Biochemist: How does a small helical binder grip a site where exposed hydrophobic side chains lie among charges and loop backbone? The target is a phage ABA sandwich domain-containing protein from a viral metagenome.

Target: MEGRVNQEQIDLIATKVMGWKRQHACGIEWWADESFRIISDCEATGVIIDVDDFNPYECWGSAGMVWDKLVELGYRLLAQGITEGCMATWITEDSTDSTGICGGFTEAIAQAALKIAEGGVER

Starting minibinder: SARLRQLRKNYALIEKILRALAKRIDELEREGGDPEELAEHQEDFAFNTRLREKVRKAIEAEEARLAQ

Modelled complex:
């Protein structure tokens, strides 16, 4: 029915976890790291990625970016495969939380990021 | 290298943006389109051209680093 199932969830991960801004020009939409907004003496070290190419639920590259960002933000992460599927766990000083059972590692990582994005906004 | 792969993806996307901007600028110039829109796209084109060069240099530096 919908072309990009979970696009709202992907957008939340991009904005709340990755800290990216959506930008557009001439029919192209992309996510941009804030560091790419400063051109003069800035280093070109941030991320830009086509909106259609960022999908941490399905793409290992996207999930890896999310994982690396969560580690950078201070989360200790564990992903594990079990007989029923996959799950991800994130640990802070005060808590340990996990996803439910997911169909794969990318989905587990993305789901953890989503739960952090939904909860981290309040904290 | 994950960094080199990310830099190459950045470069490719910037080139895609530049091609789209060039096409739109050409259309506006041919049709006598809105001069304010044209100026905005020309500024975006100049900005992305400089960004492409910075990313190209970063790619070259990372390639050199990995060759050590």
């Amino acid at each position: 029915m919908e072309g990009r199932v979970n696009q709202e969830q992907i957008d939340l991960i991009a904005t709340k976890v990755m800290g990216w801004k959506r930008q557009h020009a001439c029919g192209i939409e992309w996510w941009a790291d804030e560091s790419f907004r400063i051109i003069s003496d800035c280093e070109a070290t941030g991320v830009i990625i086509d909106v259609d190419d960022f999908n941490p639920y399905e793409c290992w590259g996207s999930a890896g970016m999310v994982w690396d960002k969560l580690v950078e933000l201070g989360y200790r992460l564990l992903a594990q495969g079990i007989t029923e599927g996959c799950m991800a766990t994130w640990i802070t000083e005060d808590s340990t939380d996990s996803t439910g059972i997911c169909g794969g590692f990318t989905e587990a990582i993305a789901q953890a990021a989503l739960k952090i994005a939904e909860g981290g906004v309040e904290r | 290298s994950a960094r080199l792969r990310q830099l190459r993806k950045n470069y490719a996307l910037i080139e895609k943006i530049l091609r789209a901007l060039a096409k739109r600028i050409d259309e506006l110039e041919r049709e006598g389109g809105d001069p304010e829109e044209l100026a905005e796209h020309q500024e975006d084109f100049a900005f992305n051209t400089r960004l492409r060069e910075k990313v190209r240099k970063a790619i070259e530096a990372e390639e050199a680093r990995l060759a050590q």

Structural biologist: It must cover the greasy surface while leaving polar groups with partners or access to water. All structures and binding effects here are computational estimates, untested by experiment.

Biochemist: The starting design is our template, and mutations are always in the binder. What about isoleucine in place of Leu7 and tyrosine in place of Leu51?

Structural biologist: That mutant ranks worse. Leu7, in the first helix, only grazes the target's Ala44, while Leu51, in the second, rests against its Phe36. The mutant has no reliable docking, so its contacts offer no explanation.

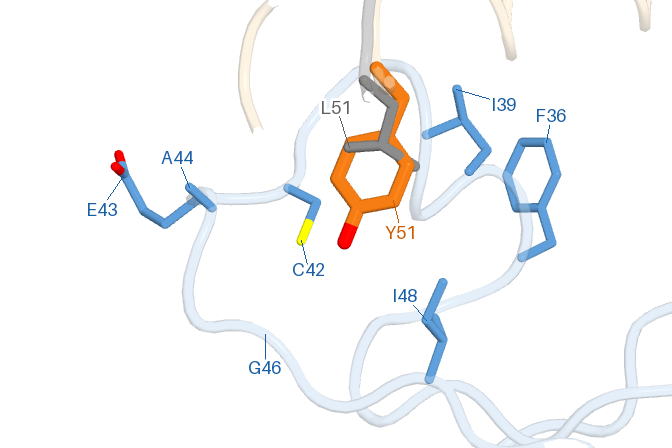
Tyrosine in place of Leu51 near the target's Phe36, Ile39 and Ile48, with the old side chain gray, the new orange and target residues blue. Only one of the repeated predictions is pictured each time, with dashes for its possible hydrogen bonds; the text follows the consensus of the predictions, so the two can differ.

Biochemist: Glutamine in place of Asn10, with phenylalanine in place of Asn48?

Structural biologist: A predicted gain, and this becomes the template. The binder's Phe48 meets the target's Trp30, where asparagine had no lasting contact. Gln10 still touches the target's Ile48 but loses the backbone hydrogen bonds there and at Gly46. The binder shifts, and its Ile14 loses contact. Aromatic packing may outweigh those losses, though neither mutation is tested alone.

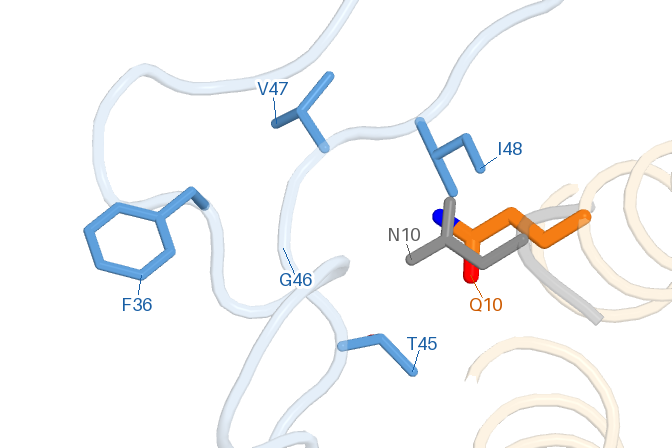
Glutamine in place of Asn10, with the target's Gly46, Val47 and Ile48.

Biochemist: Proline in place of Phe48 and glutamine in place of Arg50?

Structural biologist: Predicted binding is greatly reduced. No dependable arrangement emerges. Arg50 has no steady partner, so I suspect proline, which removes the ring against the target's Trp30 and tends to disrupt helices.

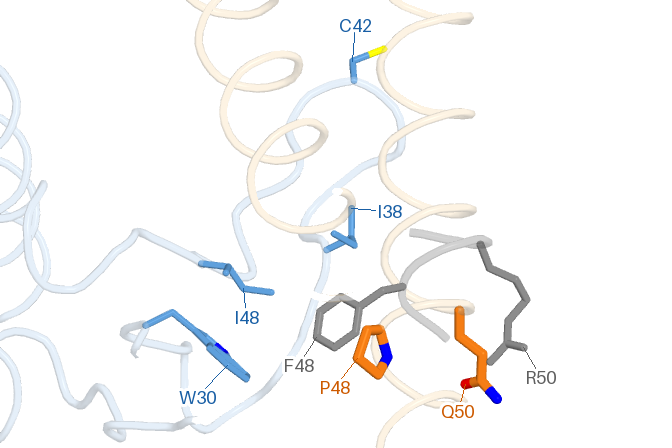
Proline in place of Phe48 and glutamine in place of Arg50, with the target's Trp30 and Ile38.

Biochemist: Alanine in place of Leu13, and arginine in place of Lys54?

Structural biologist: It ranks far worse. In the template, Leu13 covers the target's Trp30, Ile48, Ile49 and Asp50, while Lys54 pairs with its Asp41 and hydrogen-bonds to its Cys42 backbone. The mutant's placement is uncertain, but alanine may be too small to fill leucine's space.

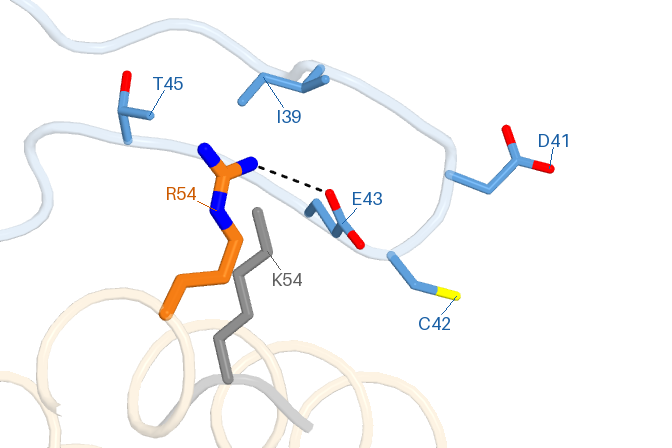
Arginine in place of Lys54, with the target's Asp41 and Cys42.

Biochemist: Aspartate in place of Lys16, plus glutamate in place of Ala20?

Structural biologist: A predicted loss. Lys16 lies along the target's Ile28 and forms a salt bridge with its Asp50. Aspartate loses the bridge and hardly reaches Ile28. Glu20 does lean on Ile28, but adding acids near a target carboxylate is probably unfavorable.

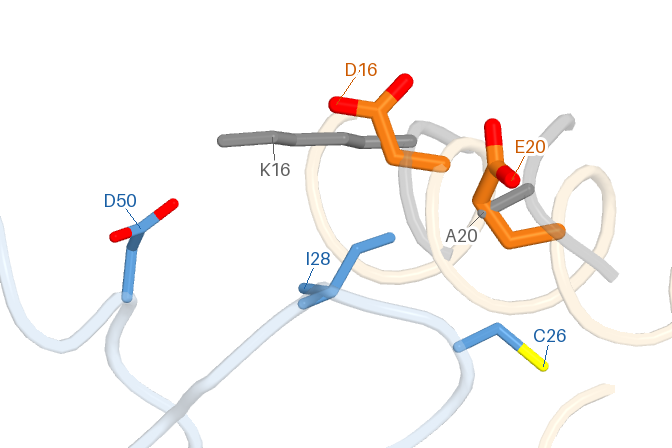
Aspartate in place of Lys16 and glutamate in place of Ala20, with the target's Ile28 and Asp50.

Biochemist: What about isoleucine in place of Ala20 and aspartate in place of Arg24?

Structural biologist: Predicted binding falls sharply. Ala20 skims the target's Cys26 and Ile28, and Arg24 lies against Cys26. Crowding or the loss of arginine's reach could matter, but the mutant cannot be placed reliably.

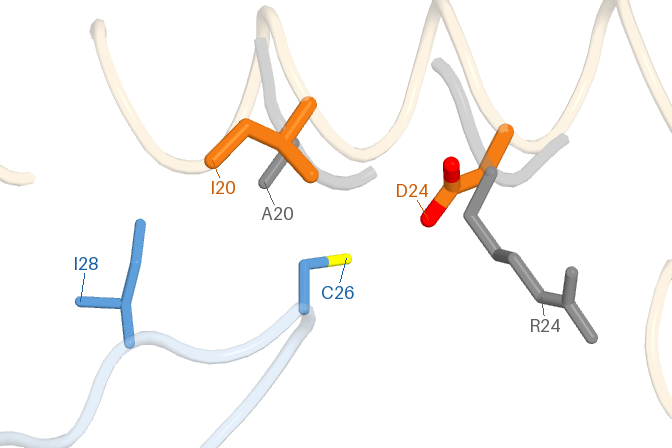
Isoleucine in place of Ala20 and aspartate in place of Arg24, with the target's Cys26 and Ile28.

Biochemist: Arginine in place of Lys16, with histidine in place of Arg50?

Structural biologist: This ranks better and takes over as the template. Arg16 keeps lysine's contacts with the target's Ile28 and Asp50, and His50 has no steady partner. A salt bridge appears between the binder's Asp44 and the target's Arg37, which may contribute.

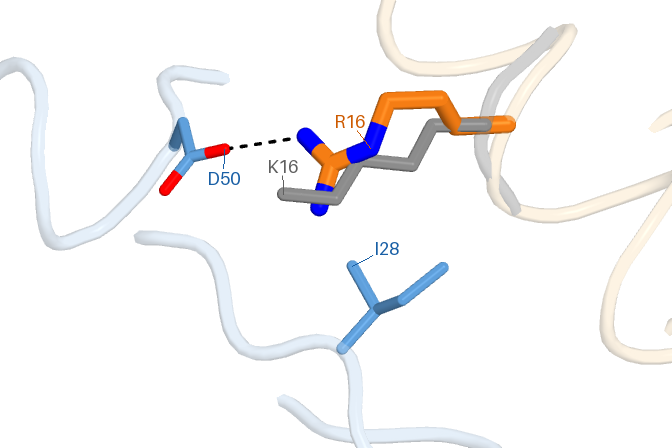
Arginine in place of Lys16, with the target's Ile28 and Asp50.

Biochemist: Histidine in place of Ile17 and serine in place of Ala22?

Structural biologist: A large predicted loss. Ile17 nestles against the target's Ile28 and Trp30, whereas Ala22 makes no lasting contact. The docking becomes uncertain, perhaps because polar histidine suits that greasy strand surface poorly.

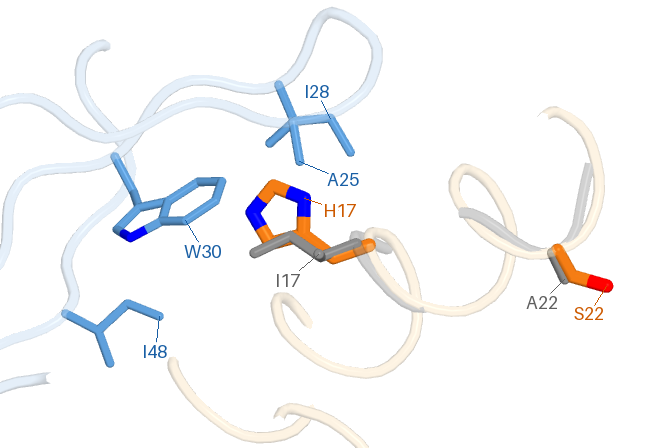
Histidine in place of Ile17 and serine in place of Ala22, overlaid on the template's pose, with the target's Ile28 and Trp30.

Biochemist: Tyrosine in place of Leu13, and tryptophan in place of Phe47?

Structural biologist: That ranks far worse. Leu13 sits against the target's Ile48, Ile49 and Asp50, and Phe47 against its Phe36, Arg37 and Ile39. Either larger side chain might not fit, though there is no trustworthy complex to inspect.

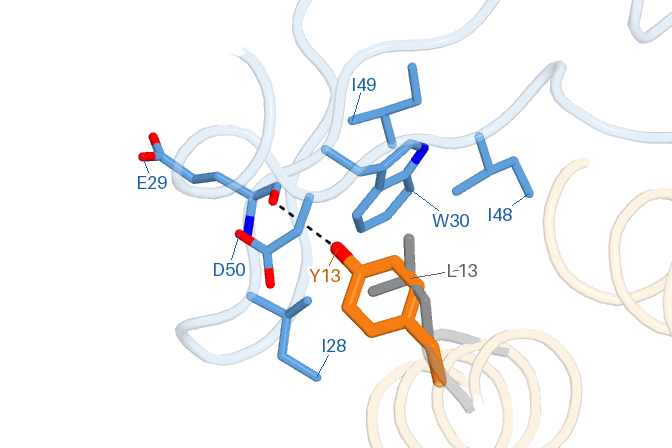
Tyrosine in place of Leu13, with the target's Trp30, Ile48, Ile49 and Asp50.

Biochemist: Tyrosine in place of both Leu21 and Phe48?

Structural biologist: Predicted binding is much reduced. The binder's residue 21 trades the target's Cys26 for Ala25. Tyr48 keeps the target's Trp30 but loses phenylalanine's contact with Phe36. Although the binder's Leu13 regains Trp30, the added hydroxyl at 48 may be unwelcome among those rings.

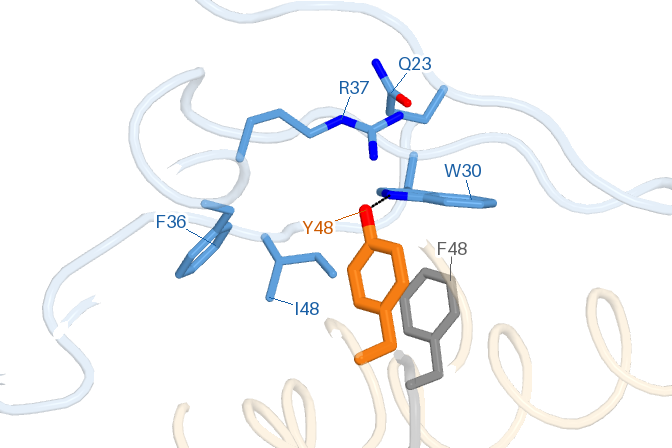
Tyrosine in place of Phe48, with the target's Trp30 and Phe36.

Biochemist: Tryptophan in place of Leu13, with glutamine in place of Asp44?

Structural biologist: The predicted loss is large. No convincing docking remains. Tryptophan may overfill leucine's spot on the target's strand, and glutamine lacks the charge for the salt bridge with the target's Arg37.

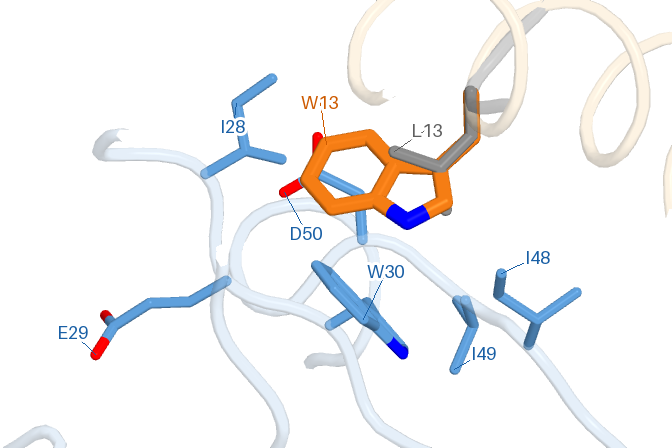
Tryptophan in place of Leu13, overlaid on the template's pose, with the target's Trp30, Ile48 and Asp50.

Biochemist: Asparagine in place of Lys9 and lysine in place of Leu51?

Structural biologist: It ranks far better, giving a new template. Residue 9 has no steady contact either way. Leu51 touches the target's Thr45, whereas Lys51 lies along its Phe36 and hydrogen-bonds to the backbone of Ser35, Phe36 and Ile38. Lysine's amine suits carbonyls where a helix gives way to a loop, which plausibly explains the gain. The binder's Ile14 also picks up the target's Phe36 and Ile48, though the Arg37 salt bridge disappears.

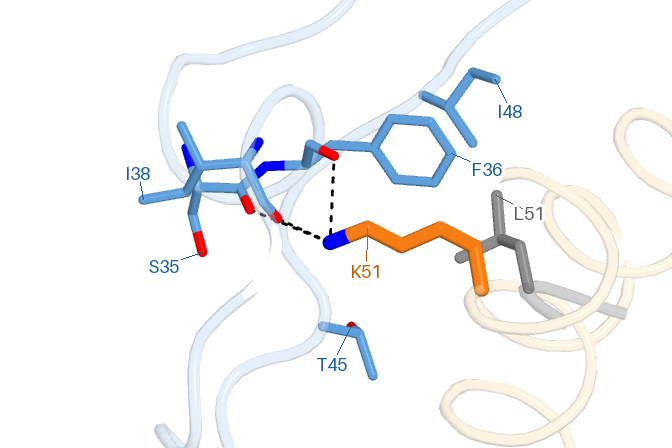
Lysine in place of Leu51, with the target's Ser35, Phe36 and Ile38.

Biochemist: Methionine in place of Arg16, and tyrosine in place of Phe48?

Structural biologist: Predicted binding drops steeply. Methionine touches the target's Ile28 but gives up the salt bridge with its Asp50. Tyr48 retains both Trp30 and Phe36 on the target, so the cost may be the lost charge, a poorly accommodated hydroxyl, or both.

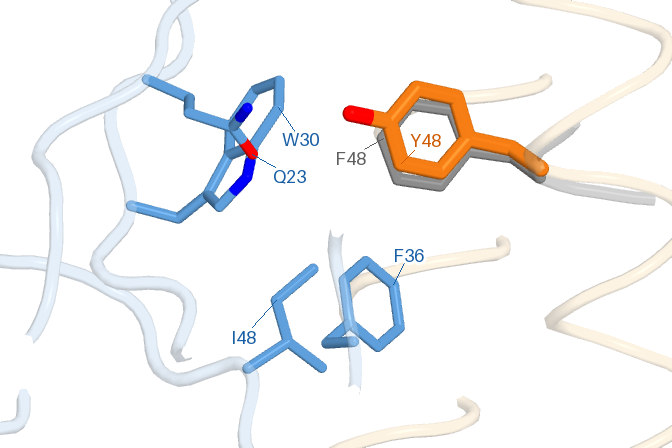
Tyrosine in place of Phe48, with the target's Trp30, Phe36 and Ile48.

Biochemist: Proline in place of Leu7, with tyrosine in place of Phe47?

Structural biologist: This ranks worse. Tyr47 keeps phenylalanine's contacts and adds hydrogen bonds to the target's backbone at Phe36 and Arg37, while Pro7 loses only a glancing touch on its Thr45. The contacts don't explain the result, though proline may disturb the first helix.

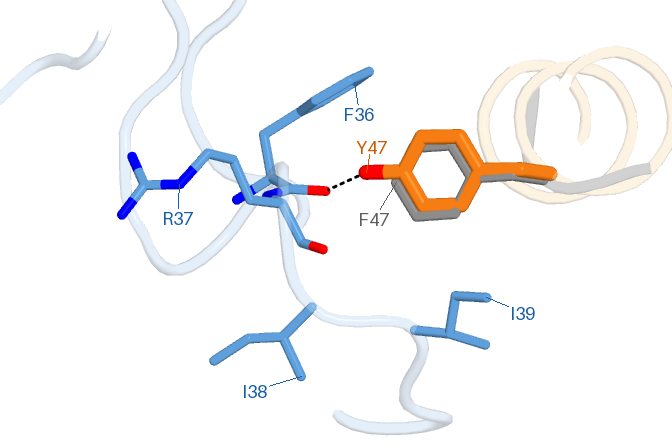
Tyrosine in place of Phe47, with the target's Phe36, Arg37 and Ile39.

Biochemist: Methionine in place of Ile17 and valine in place of Phe47?

Structural biologist: A large predicted loss. Met17 preserves contact with the target's Ile28 and Trp30, but Val47 reaches only its Ile39, abandoning Phe36 and Arg37. The binder's Lys51 also loses its bonds to the target's Ser35 and Phe36, so the ring may help position that helix.

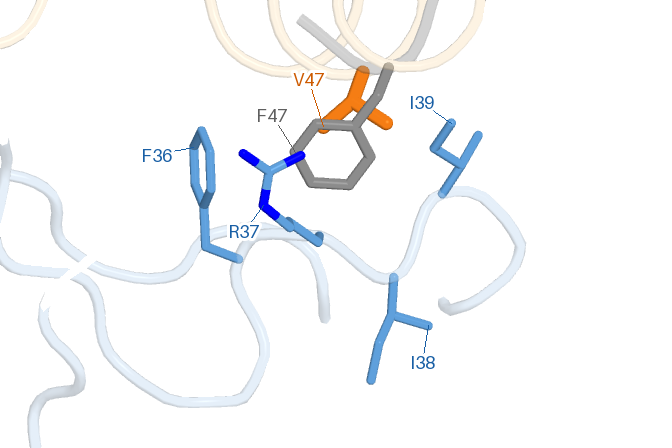
Valine in place of Phe47, with the target's Phe36, Arg37 and Ile39.

Biochemist: Threonine in place of Ile14, plus asparagine in place of Lys51?

Structural biologist: The mutant ranks far worse. Thr14 loses the target's Phe36 and scarcely meets its Ile48. Asn51 still touches Phe36 but makes none of lysine's backbone bonds, perhaps being too short. The salt bridge to the target's Arg37 returns, evidently without compensating.

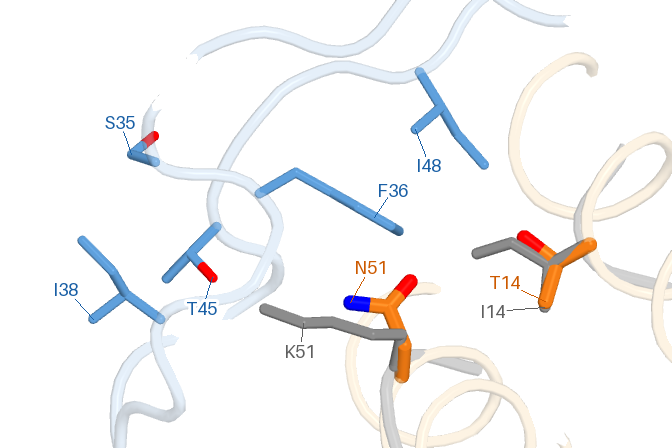
Threonine in place of Ile14 and asparagine in place of Lys51, with the target's Ser35, Phe36, Ile38 and Ile48.

Biochemist: Tryptophan in place of Phe48, and leucine in place of Lys51?

Structural biologist: Predicted binding is far weaker. Trp48 adds the target's Ile48 to its Trp30 and Phe36 contacts, but the binder's Ile14 loses Phe36 and its Arg24 loses the target's Cys26. Leu51 touches Phe36 without the backbone bonds, again suggesting that lysine's amine matters.

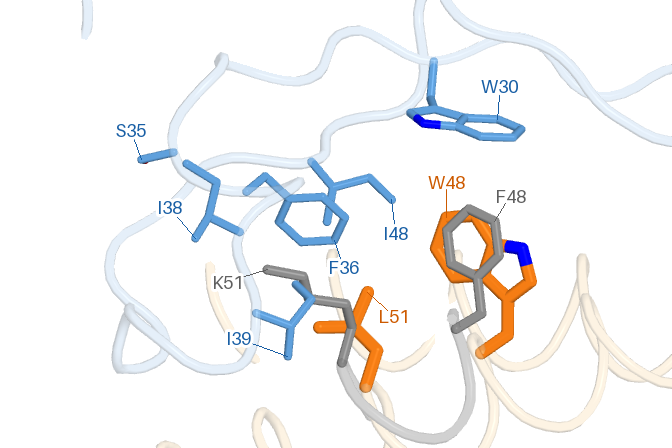
Tryptophan in place of Phe48 and leucine in place of Lys51, with the target's Trp30, Ser35, Phe36 and Ile38.

Biochemist: Isoleucine in place of Phe48, with serine in place of Lys54?

Structural biologist: A predicted loss. Isoleucine keeps the target's Phe36 but misses its Trp30. Serine loses lysine's backbone bonds to the target's Cys42 and Ala44 and only brushes Thr45. Both replacements seem to lack reach.

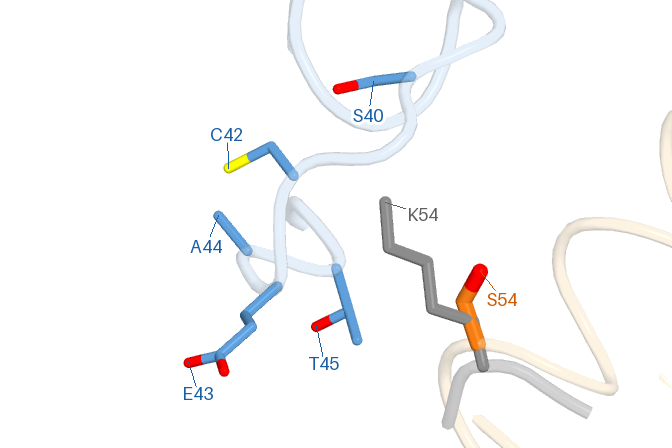
Serine in place of Lys54, with the target's Cys42, Ala44 and Thr45.

Biochemist: Tyrosine in place of His50 and aspartate in place of Ala58?

Structural biologist: Predicted binding is essentially unchanged, so the template stays. Tyr50 keeps histidine's present contact with the target's Ile39 and hydrogen-bonds to its Asp41, while Asp58 bonds to its Thr45, which alanine only grazes. However, the binder's Lys54 swaps the target's Cys42 and Ala44 backbone for Glu43, and its Val55 loses Thr45. The changes may cancel.

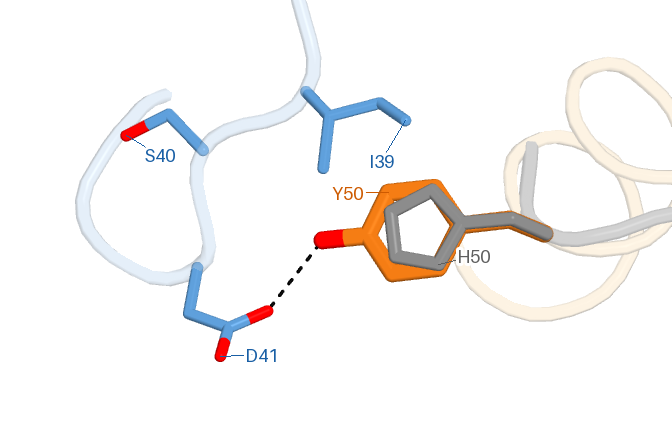
Tyrosine in place of His50, with the target's Ile39 and Asp41.

Biochemist: Which design comes out best overall?

Structural biologist: The template carrying Asn9, Gln10, Arg16, Phe48, His50 and Lys51. It ranks far better than the start, and its interface is confidently predicted.

Final minibinder: SARLRQLRNQYALIERILRALAKRIDELEREGGDPEELAEHQEDFAFFTHKREKVRKAIEAEEARLAQ

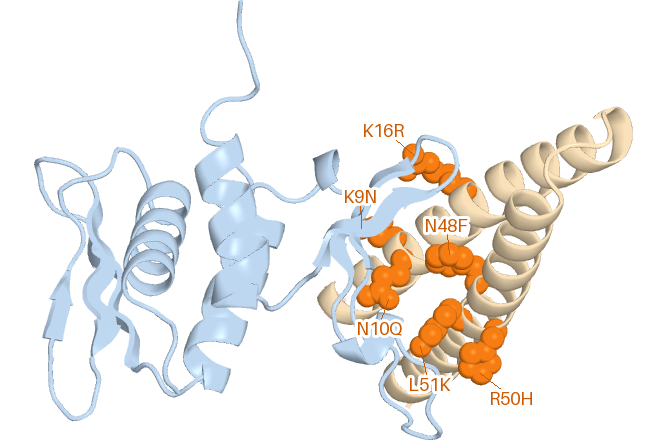
The final complex, with the target pale blue, the binder pale orange and side chains that differ from the start as orange spheres.

Biochemist: So what does this target want from a binder?

Structural biologist: Since mutations come in pairs, each preference is an inference. On the binder's first helix, the predictions favor medium-sized aliphatic side chains at 13, 14 and 17, covering the target's Ile28, Trp30, Phe36, Ile48 and Ile49, and a positive charge at 16 facing its Asp50. On the second helix, they favor phenylalanines at 47 and 48 around the target's Phe36, with 48 also reaching Trp30, and lysines at 51 and 54 bonding to its backbone from Ser35 to Ile38 and at Cys42 and Ala44.

They disfavor helix prolines, acids near the target's Asp50, and resizing or adding polarity to the binder's central hydrophobic side chains. Extra contacts alone do not ensure a predicted gain.